Biochemist: The target is a RimJ/RimL family protein N-acetyltransferase from Marininema: MEDQAIHQESKQQFTIRKLKPTDAAAYREIRLRSLREHPEAFASDVEDSEAYNEDLSRFADQLQERPGQFLLGAIAQDGLLKGIAGLVQYDKKKLMHKGMLWGMYVAPEIRGHGMGRRLVDSVIEEARQIANLEQIYLCVVSDNHVAKGLYERIGFTTFGREPHAMKLGGQYLDEEHMVLFL

The starting minibinder is: SVTLDEFFDFAERFRAEAPQDEETAGVYGRAEQIYLMLRASGNAENDPAAQAQMRRMMERMRQMMQ

A model of the two together, with the target as the first chain:
Amino acid sequence: MEDQAIHQESKQQFTIRKLKPTDAAAYREIRLRSLREHPEAFASDVEDSEAYNEDLSRFADQLQERPGQFLLGAIAQDGLLKGIAGLVQYDKKKLMHKGMLWGMYVAPEIRGHGMGRRLVDSVIEEARQIANLEQIYLCVVSDNHVAKGLYERIGFTTFGREPHAMKLGGQYLDEEHMVLFL
Amino acid sequence: SVTLDEFFDFAERFRAEAPQDEETAGVYGRAEQIYLMLRASGNAENDPAAQAQMRRMMERMRQMMQ
């Protein structure tokens, strides 16, 4: 029987896996797409630099295997990368119990299939394998009720709010800073 | 130029010295995010845009400690 399974799973099948340096071109493309669609989700000004974004080796460097750092990708059956979510553990000895969820993006053509939840759950599952890691931090624009709702249902709670965190197109955006204890 | 370690050390001082409210927690969280993303990017620290961003954030934090 497959009525609900067809609705949830038969639409598309995906593999969630860690990205590797050989994925650099696909990773670059989805990051640039994410930046165009959601500039408010990017904290670093360096990601607006055309010269920097043209350097494929930078993206490959980000995908090098390092303890406490990984990026997961949702790979469709056709081999195309349609979603990403990453984690980076703090590298200071007194802070290594903390990590940051970053780079979350799901392409519009696969939204509504629970992929955002699957990616974050997969990040959490991988995070539990990392030595000494006890909590995950993230930030999200306060008006992004969909993403905030997703994080809250998973168990993230707000611990800070930055008023006027960003000015974009003449509008101020507040950001919420959330934590999940593992 | 500002190193990532100097930037983060300043953010730690900010967290300790600024008023302990939700705005301070949020601004400190943003500084943490900048630090981690630039470290995760390998050699981004010396990029002029990264330098400008770190200096602007330090100035914002400094003003809030007043």
């Amino acid at each position: 029987m497959e009525d609900q399974a067809i609705h949830q799973e038969s639409k598309q099948q995906f593999t969630i896996r860690k990205l590797k340096p050989t994925d650099a071109a696909a990773y670059r493309e989805i990051r640039l797409r994410s930046l165009r669609e959601h500039p408010e989700a990017f904290a670093s000004d360096v990601e607006d630099s055309e010269a920097y974004n043209e350097d494929l080796s930078r993206f490959a460097d980000q995908l090098q295997e390092r303890p406490g750092q990984f990026l997961l990708g949702a790979i469709a059956q056709d081999g195309l990368l349609k979603g990403i979510a990453g984690l980076v553990q703090y590298d200071k000895k007194k802070l290594m119990h903390k990590g940051m969820l970053w780079g979350m993006y799901v392409a519009p053509e696969i939204r509504g299939h629970g992929m955002g939840r699957r990616l974050v759950d997969s990040v959490i599952e991988e995070a539990r394998q990392i030595a000494n890691l006890e909590q995950i931090y993230l930030c999200v624009v306060s008006d992004n009720h969909v993403a905030k709702g997703l994080y809250e249902r998973i168990g993230f709670t707000t611990f800070g709010r930055e008023p006027h965190a960003m000015k974009l197109g003449g509008q101020y955006l507040d950001e919420e800073h959330m934590v999940l204890f593992l | 130029s500002v190193t990532l370690d100097e930037f983060f050390d300043f953010a730690e001082r900010f967290r300790a010295e600024a008023p302990q409210d939700e705005e301070t927690a949020g601004v400190y969280g943003r500084a943490e995010q900048i630090y981690l993303m630039l470290r995760a990017s390998g050699n981004a620290e010396n990029d002029p845009a990264a330098q400008a961003q770190m200096r602007r954030m330090m100035e914002r934090m400094r003003q809030m400690m007043q």

Structural biologist: All structures and effects here are computed predictions, assessed at the binding interface rather than measured.

Biochemist: What does the binder mutation Q33W do? The glutamine, in helix 2, rests against target M100.

Structural biologist: Predicted affinity is about unchanged, so the starting design stays the incumbent. Tryptophan keeps the M100 contact. Binder R39 gains a hydrogen bond to the target backbone while binder G29 loses its bond to target Y137, possibly an even trade.

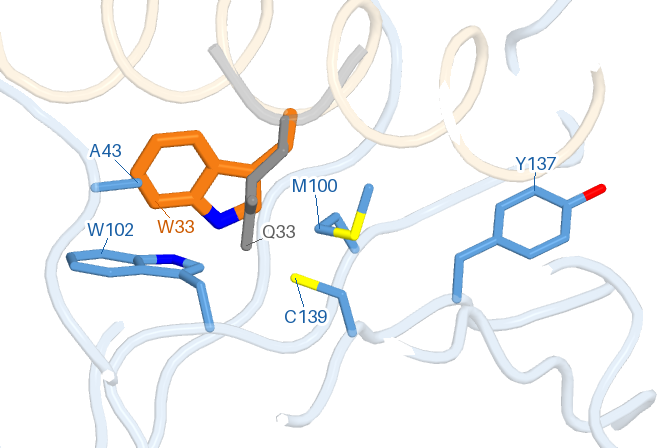
Q33W near target M100, W102 and Y137, with the old side chain gray, the new one orange and target residues blue. These views use one predicted model apiece and draw its polar contacts as dashes; the text follows the consensus of the predictions, so the two can differ.

Biochemist: And L36F? That leucine sits against target V88, Y90 and M100.

Structural biologist: It comes out behind in the prediction. Phenylalanine reaches V88 and Y90 but not M100, so a flat ring probably fits this hydrophobic patch less well.

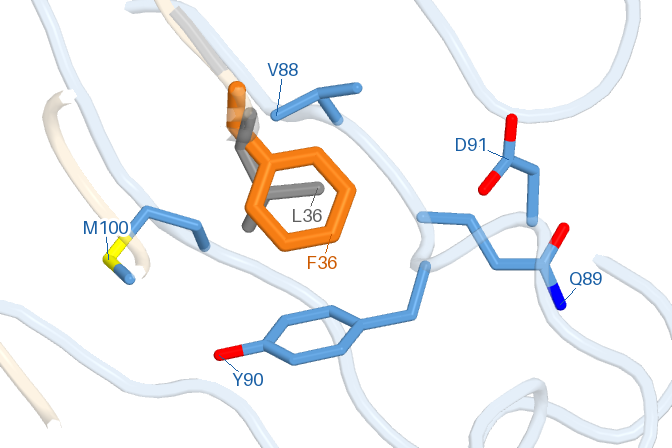
L36F beside target V88, Y90 and M100.

Biochemist: Consider S41K, A44K and A49K together. Binder S41 hydrogen-bonds to target Q62, A44 in the loop grazes target Y52, and A49 in helix 3 contacts target D45 and V46.

Structural biologist: Predicted affinity rises, and this candidate becomes the incumbent. K49 forms a salt bridge with target D48, K41 brushes target E47 and Q62, and K44 finds no lasting partner. Positive charge may suit this acidic stretch, though no single lysine can take the credit.

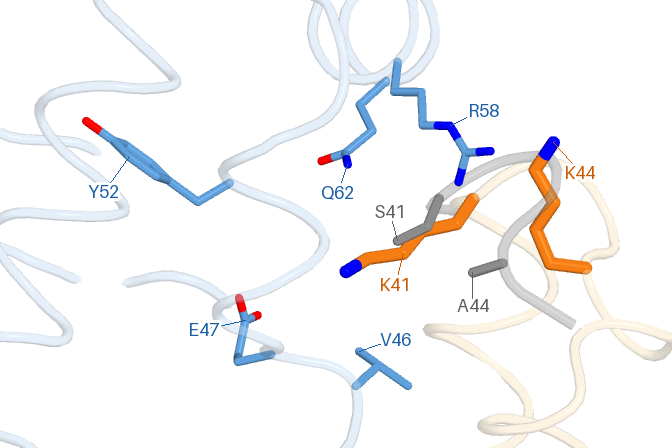
S41K and A44K with target E47, Y52, R58 and Q62.

Biochemist: What about F8I, in helix 1? The incumbent's phenylalanine lies against target Y90, K92 and L95.

Structural biologist: Predicted affinity increases greatly, so I8 joins the lysines in a new incumbent. Isoleucine keeps the same partners. Elsewhere, binder D9 pairs with target K92, binder Y28 hydrogen-bonds to target K98, and binder Q33 meets target Y137. The smaller side chain may let its neighbours settle closer.

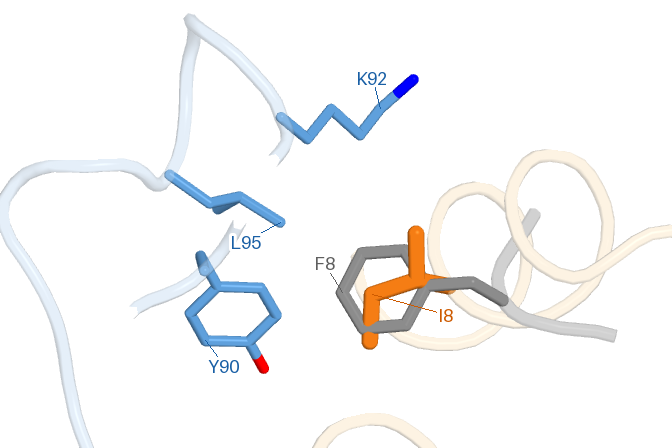
F8I among target Y90, K92 and L95.

Biochemist: Take G26F, R30Y and L36E. Binder G26 makes a backbone hydrogen bond to target H177. Binder R30 touches H177 and forms salt bridges with target E162 and E175, while L36 occupies its hydrophobic patch.

Structural biologist: The combination is predicted to be severely damaging, and no reliable bound arrangement emerges. Crowding at 26, lost charge pairing at 30 and an acid among nonpolar groups at 36 could each contribute.

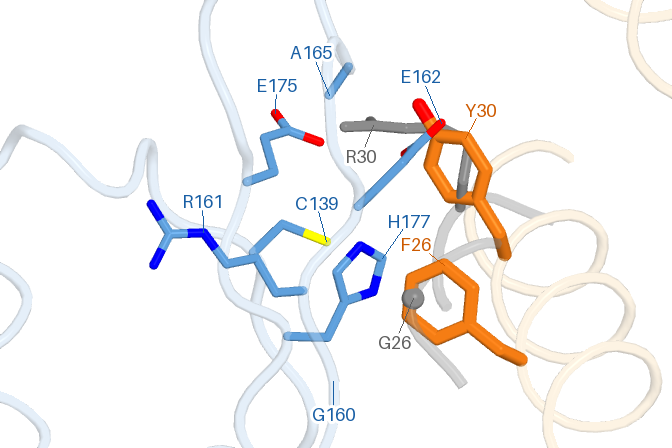
R30Y and G26F near target E162, E175 and H177.

Biochemist: And R30L alone, replacing the arginine that pairs with target E162 and E175?

Structural biologist: It comes out far behind in the prediction, with the binder's placement uncertain. Leucine cannot complement those carboxylates, which suggests the salt bridges anchor helix 2.

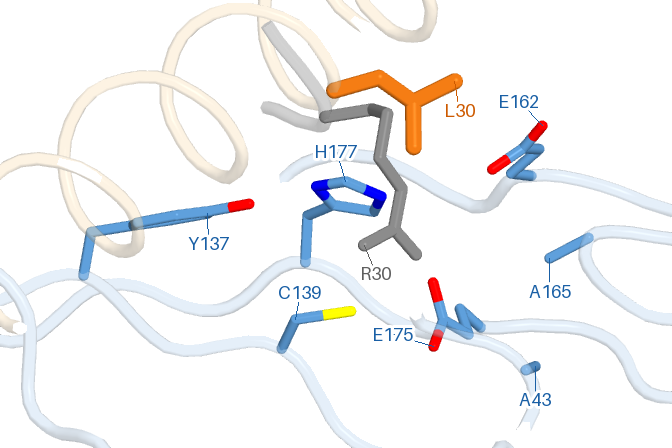
R30L facing target E162, E175 and H177.

Biochemist: How about L36W, A40Q and K49N? Besides the leucine's patch, these involve binder A40, which nestles against target V88 and W102 with a backbone hydrogen bond to target Q69, and binder K49, which in the incumbent leans on target V46.

Structural biologist: Predicted affinity falls steeply, and there is no dependable complex to inspect. Larger side chains at 36 and 40 may hold the helix off the target, but their effects cannot be separated from K49N.

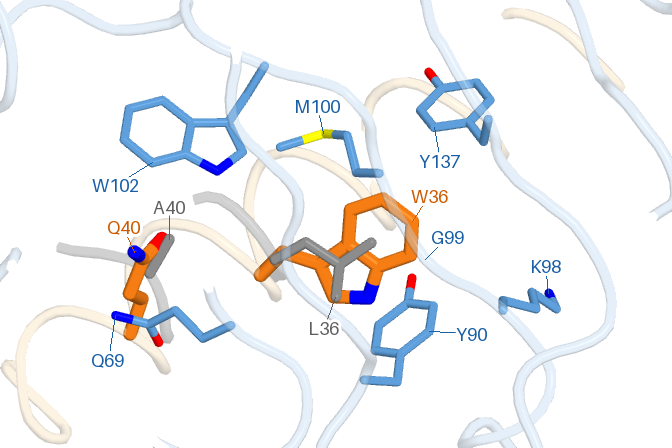
L36W and A40Q near target Q69, Y90, M100 and W102.

Biochemist: What of E23K, L36I and A40G? Binder E23 touches target P163, while L36 and A40 share target V88.

Structural biologist: Together they are predicted to be very damaging. K23 and I36 retain the old partners, but G40 makes no sustained contact. Losing alanine's methyl probably leaves a gap, and glycine favors helices less, though the other mutations may share the blame.

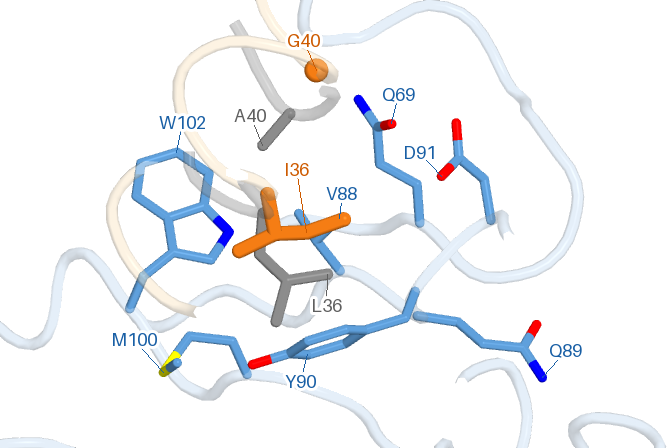
L36I and A40G with target Q69, V88, M100 and W102.

Biochemist: Suppose we take E23D, K41S and M64R. Binder E23 meets target P163. The incumbent's K41 lies along target Q62 and W102, close to the like charge of target R31, and binder M64 has no regular partner.

Structural biologist: Predicted affinity decreases. D23 only skims target R161 and P163, S41 hardly reaches Q62, and R64 stays unengaged. Binder E22 also loses its backbone hydrogen bond with R161. The shorter side chains may simply lack reach.

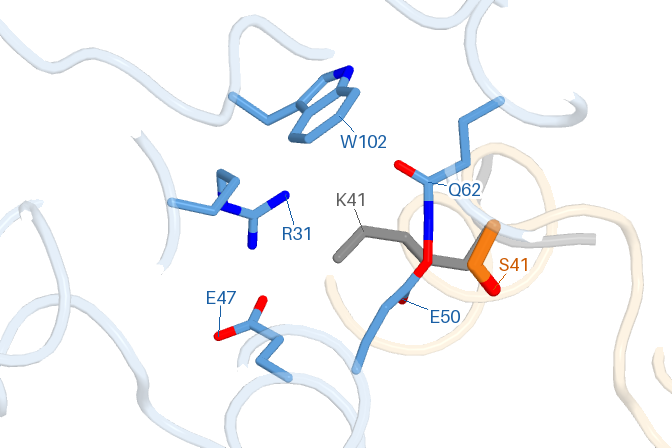
K41S near target R31, Q62 and W102.

Biochemist: What does L36I do by itself, where leucine spans target V88, Y90 and M100?

Structural biologist: This candidate comes out behind in the prediction. Isoleucine misses M100 here, and binder D9 and Y28 lose their links to target K92 and K98. Branching nearer the backbone may shift the helix. Since phenylalanine also falls short, shape seems to matter as well as hydrophobicity.

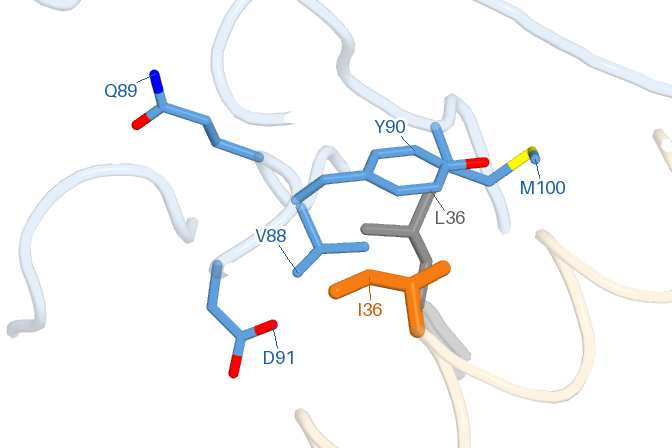
L36I against target V88, Y90 and M100.

Biochemist: And Q33I, L36W and K49W? Binder Q33 contacts target M100 and Y137, L36 shares M100, and K49 touches target V46.

Structural biologist: Predicted affinity drops sharply, with no trustworthy binding geometry. Both candidates containing W36 behave this way, which is consistent with crowding, but neither isolates it.

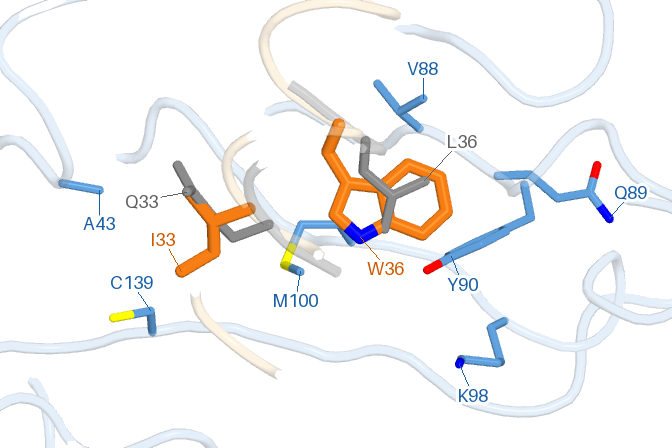
L36W and Q33I near target V88, Y90 and M100.

Biochemist: What happens with G29V? The glycine's backbone hydrogen-bonds to target Y137.

Structural biologist: It is predicted to be highly damaging. Valine touches target H177, but the Y137 bond disappears, as does binder E22's salt bridge with target R161. The helix probably approaches too closely here to accommodate a branched side chain.

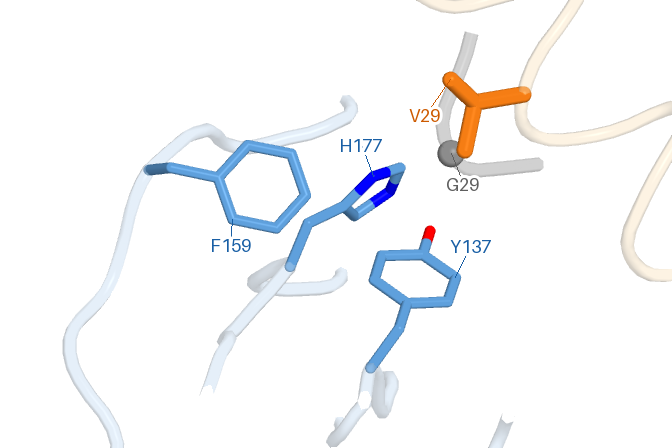
G29V beside target Y137, F159 and H177.

Biochemist: Consider M37I, K41S and K49E. Binder M37 rests on target M100 and W102, K41 on target Q62 and W102, and K49 on target V46.

Structural biologist: Predicted affinity falls. I37 keeps both partners, S41 hydrogen-bonds to Q62 but leaves W102, and E49 has only glancing contacts. A glutamate may be unwelcome beside the target's acidic stretch, although that mutation is not isolated.

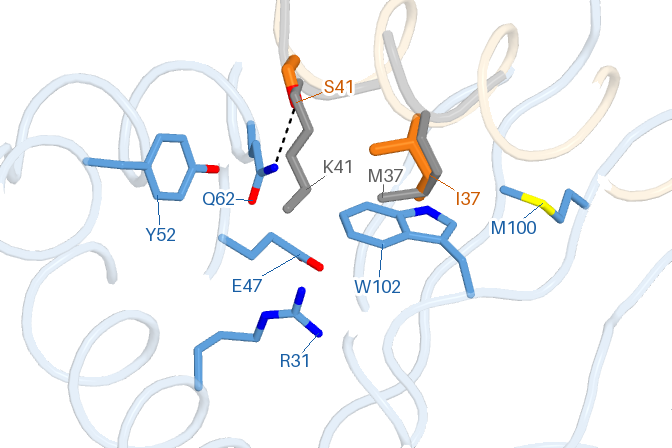
K41S and M37I with target Q62, M100 and W102.

Biochemist: How do R30T, E32V and K49R fare? Binder R30 pairs with target E162 and E175. Binder E32 contacts and hydrogen-bonds to target Y90 and forms a salt bridge with target K98, and K49 meets target V46.

Structural biologist: They come out far behind in the prediction. T30 hydrogen-bonds to target E162 and H177, V32 touches target Y90 and Y137, and R49 moves to target S49. These neutral contacts probably cannot replace the salt bridges lost at 30 and 32.

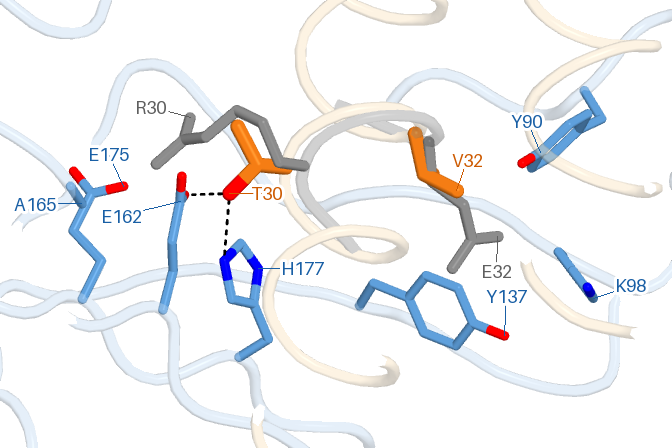
R30T and E32V near target Y90, K98, E162 and E175.

Biochemist: What about Q53N, in helix 3? The incumbent's glutamine just brushes target S44.

Structural biologist: It is predicted to be tolerated, with no clear gain, so the incumbent stays. Asparagine lightly touches target D45 and V46, and neither amide seems to contribute much.

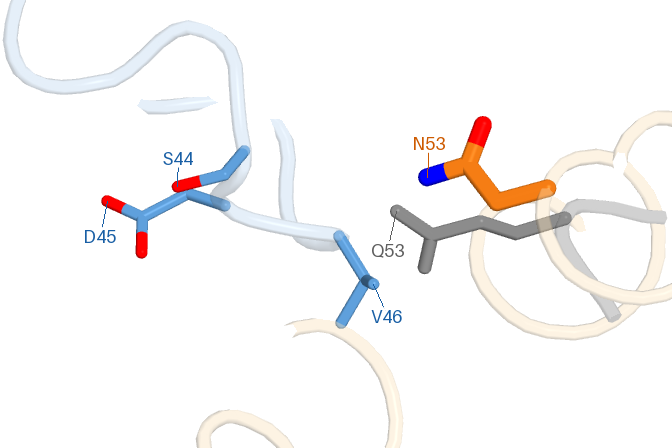
Q53N near target S44, D45 and V46.

Biochemist: And A40D? The alanine sits against target V88 and W102, its backbone bonded to target Q69.

Structural biologist: Predicted affinity decreases sharply. Aspartate hydrogen-bonds to Q69 and touches V88, but loses W102. Placing a carboxylate in this snug, largely nonpolar site probably costs more than the bond returns.

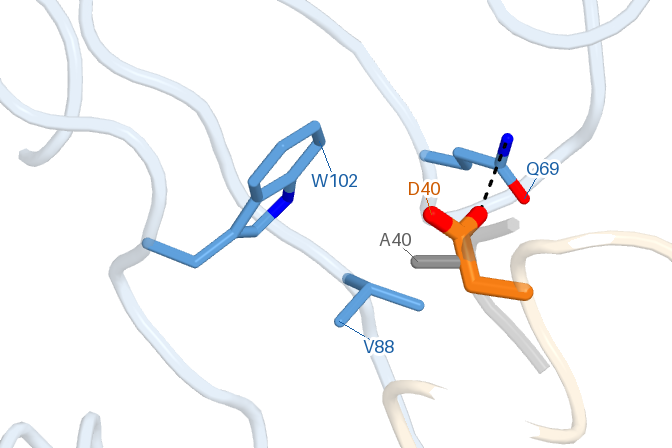
A40D among target Q69, V88 and W102.

Biochemist: Which design is best overall?

Structural biologist: The one carrying F8I, S41K, A44K and A49K, which comes out far ahead of the start, with a confidently predicted interface: SVTLDEFIDFAERFRAEAPQDEETAGVYGRAEQIYLMLRAKGNKENDPKAQAQMRRMMERMRQMMQ

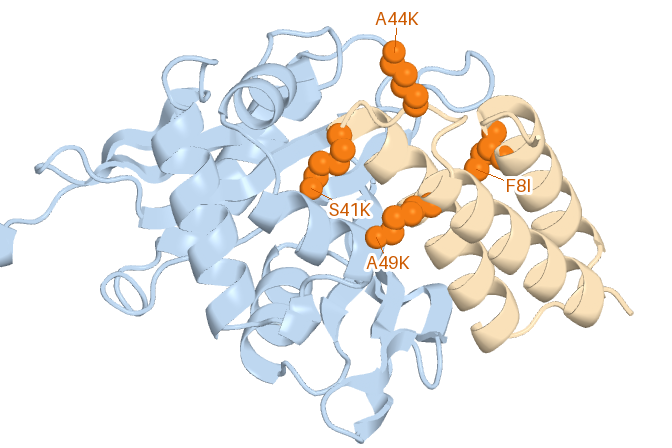
The final complex, with the target pale blue, the binder pale orange and side chains that differ from the start as orange spheres.

Biochemist: So what does this target want from a binder?

Structural biologist: The predictions favor an interface carried by helix 2. It uses arginine at 30 for target E162 and E175, glycine at 29 beside target Y137, leucine at 36 for target V88, Y90 and M100, and alanine at 40 against target V88 and W102. In helix 1, isoleucine at 8 is favored over phenylalanine.

Binder G26, E32 and M37 and the lysines at 41, 44 and 49 look worth keeping, though that evidence comes only from combined mutations. Position 33 accepts tryptophan, and 53 accepts asparagine. The predictions argue against removing the positive charge at 30, adding bulk at 29, reshaping the leucine at 36 or putting an acid at 40.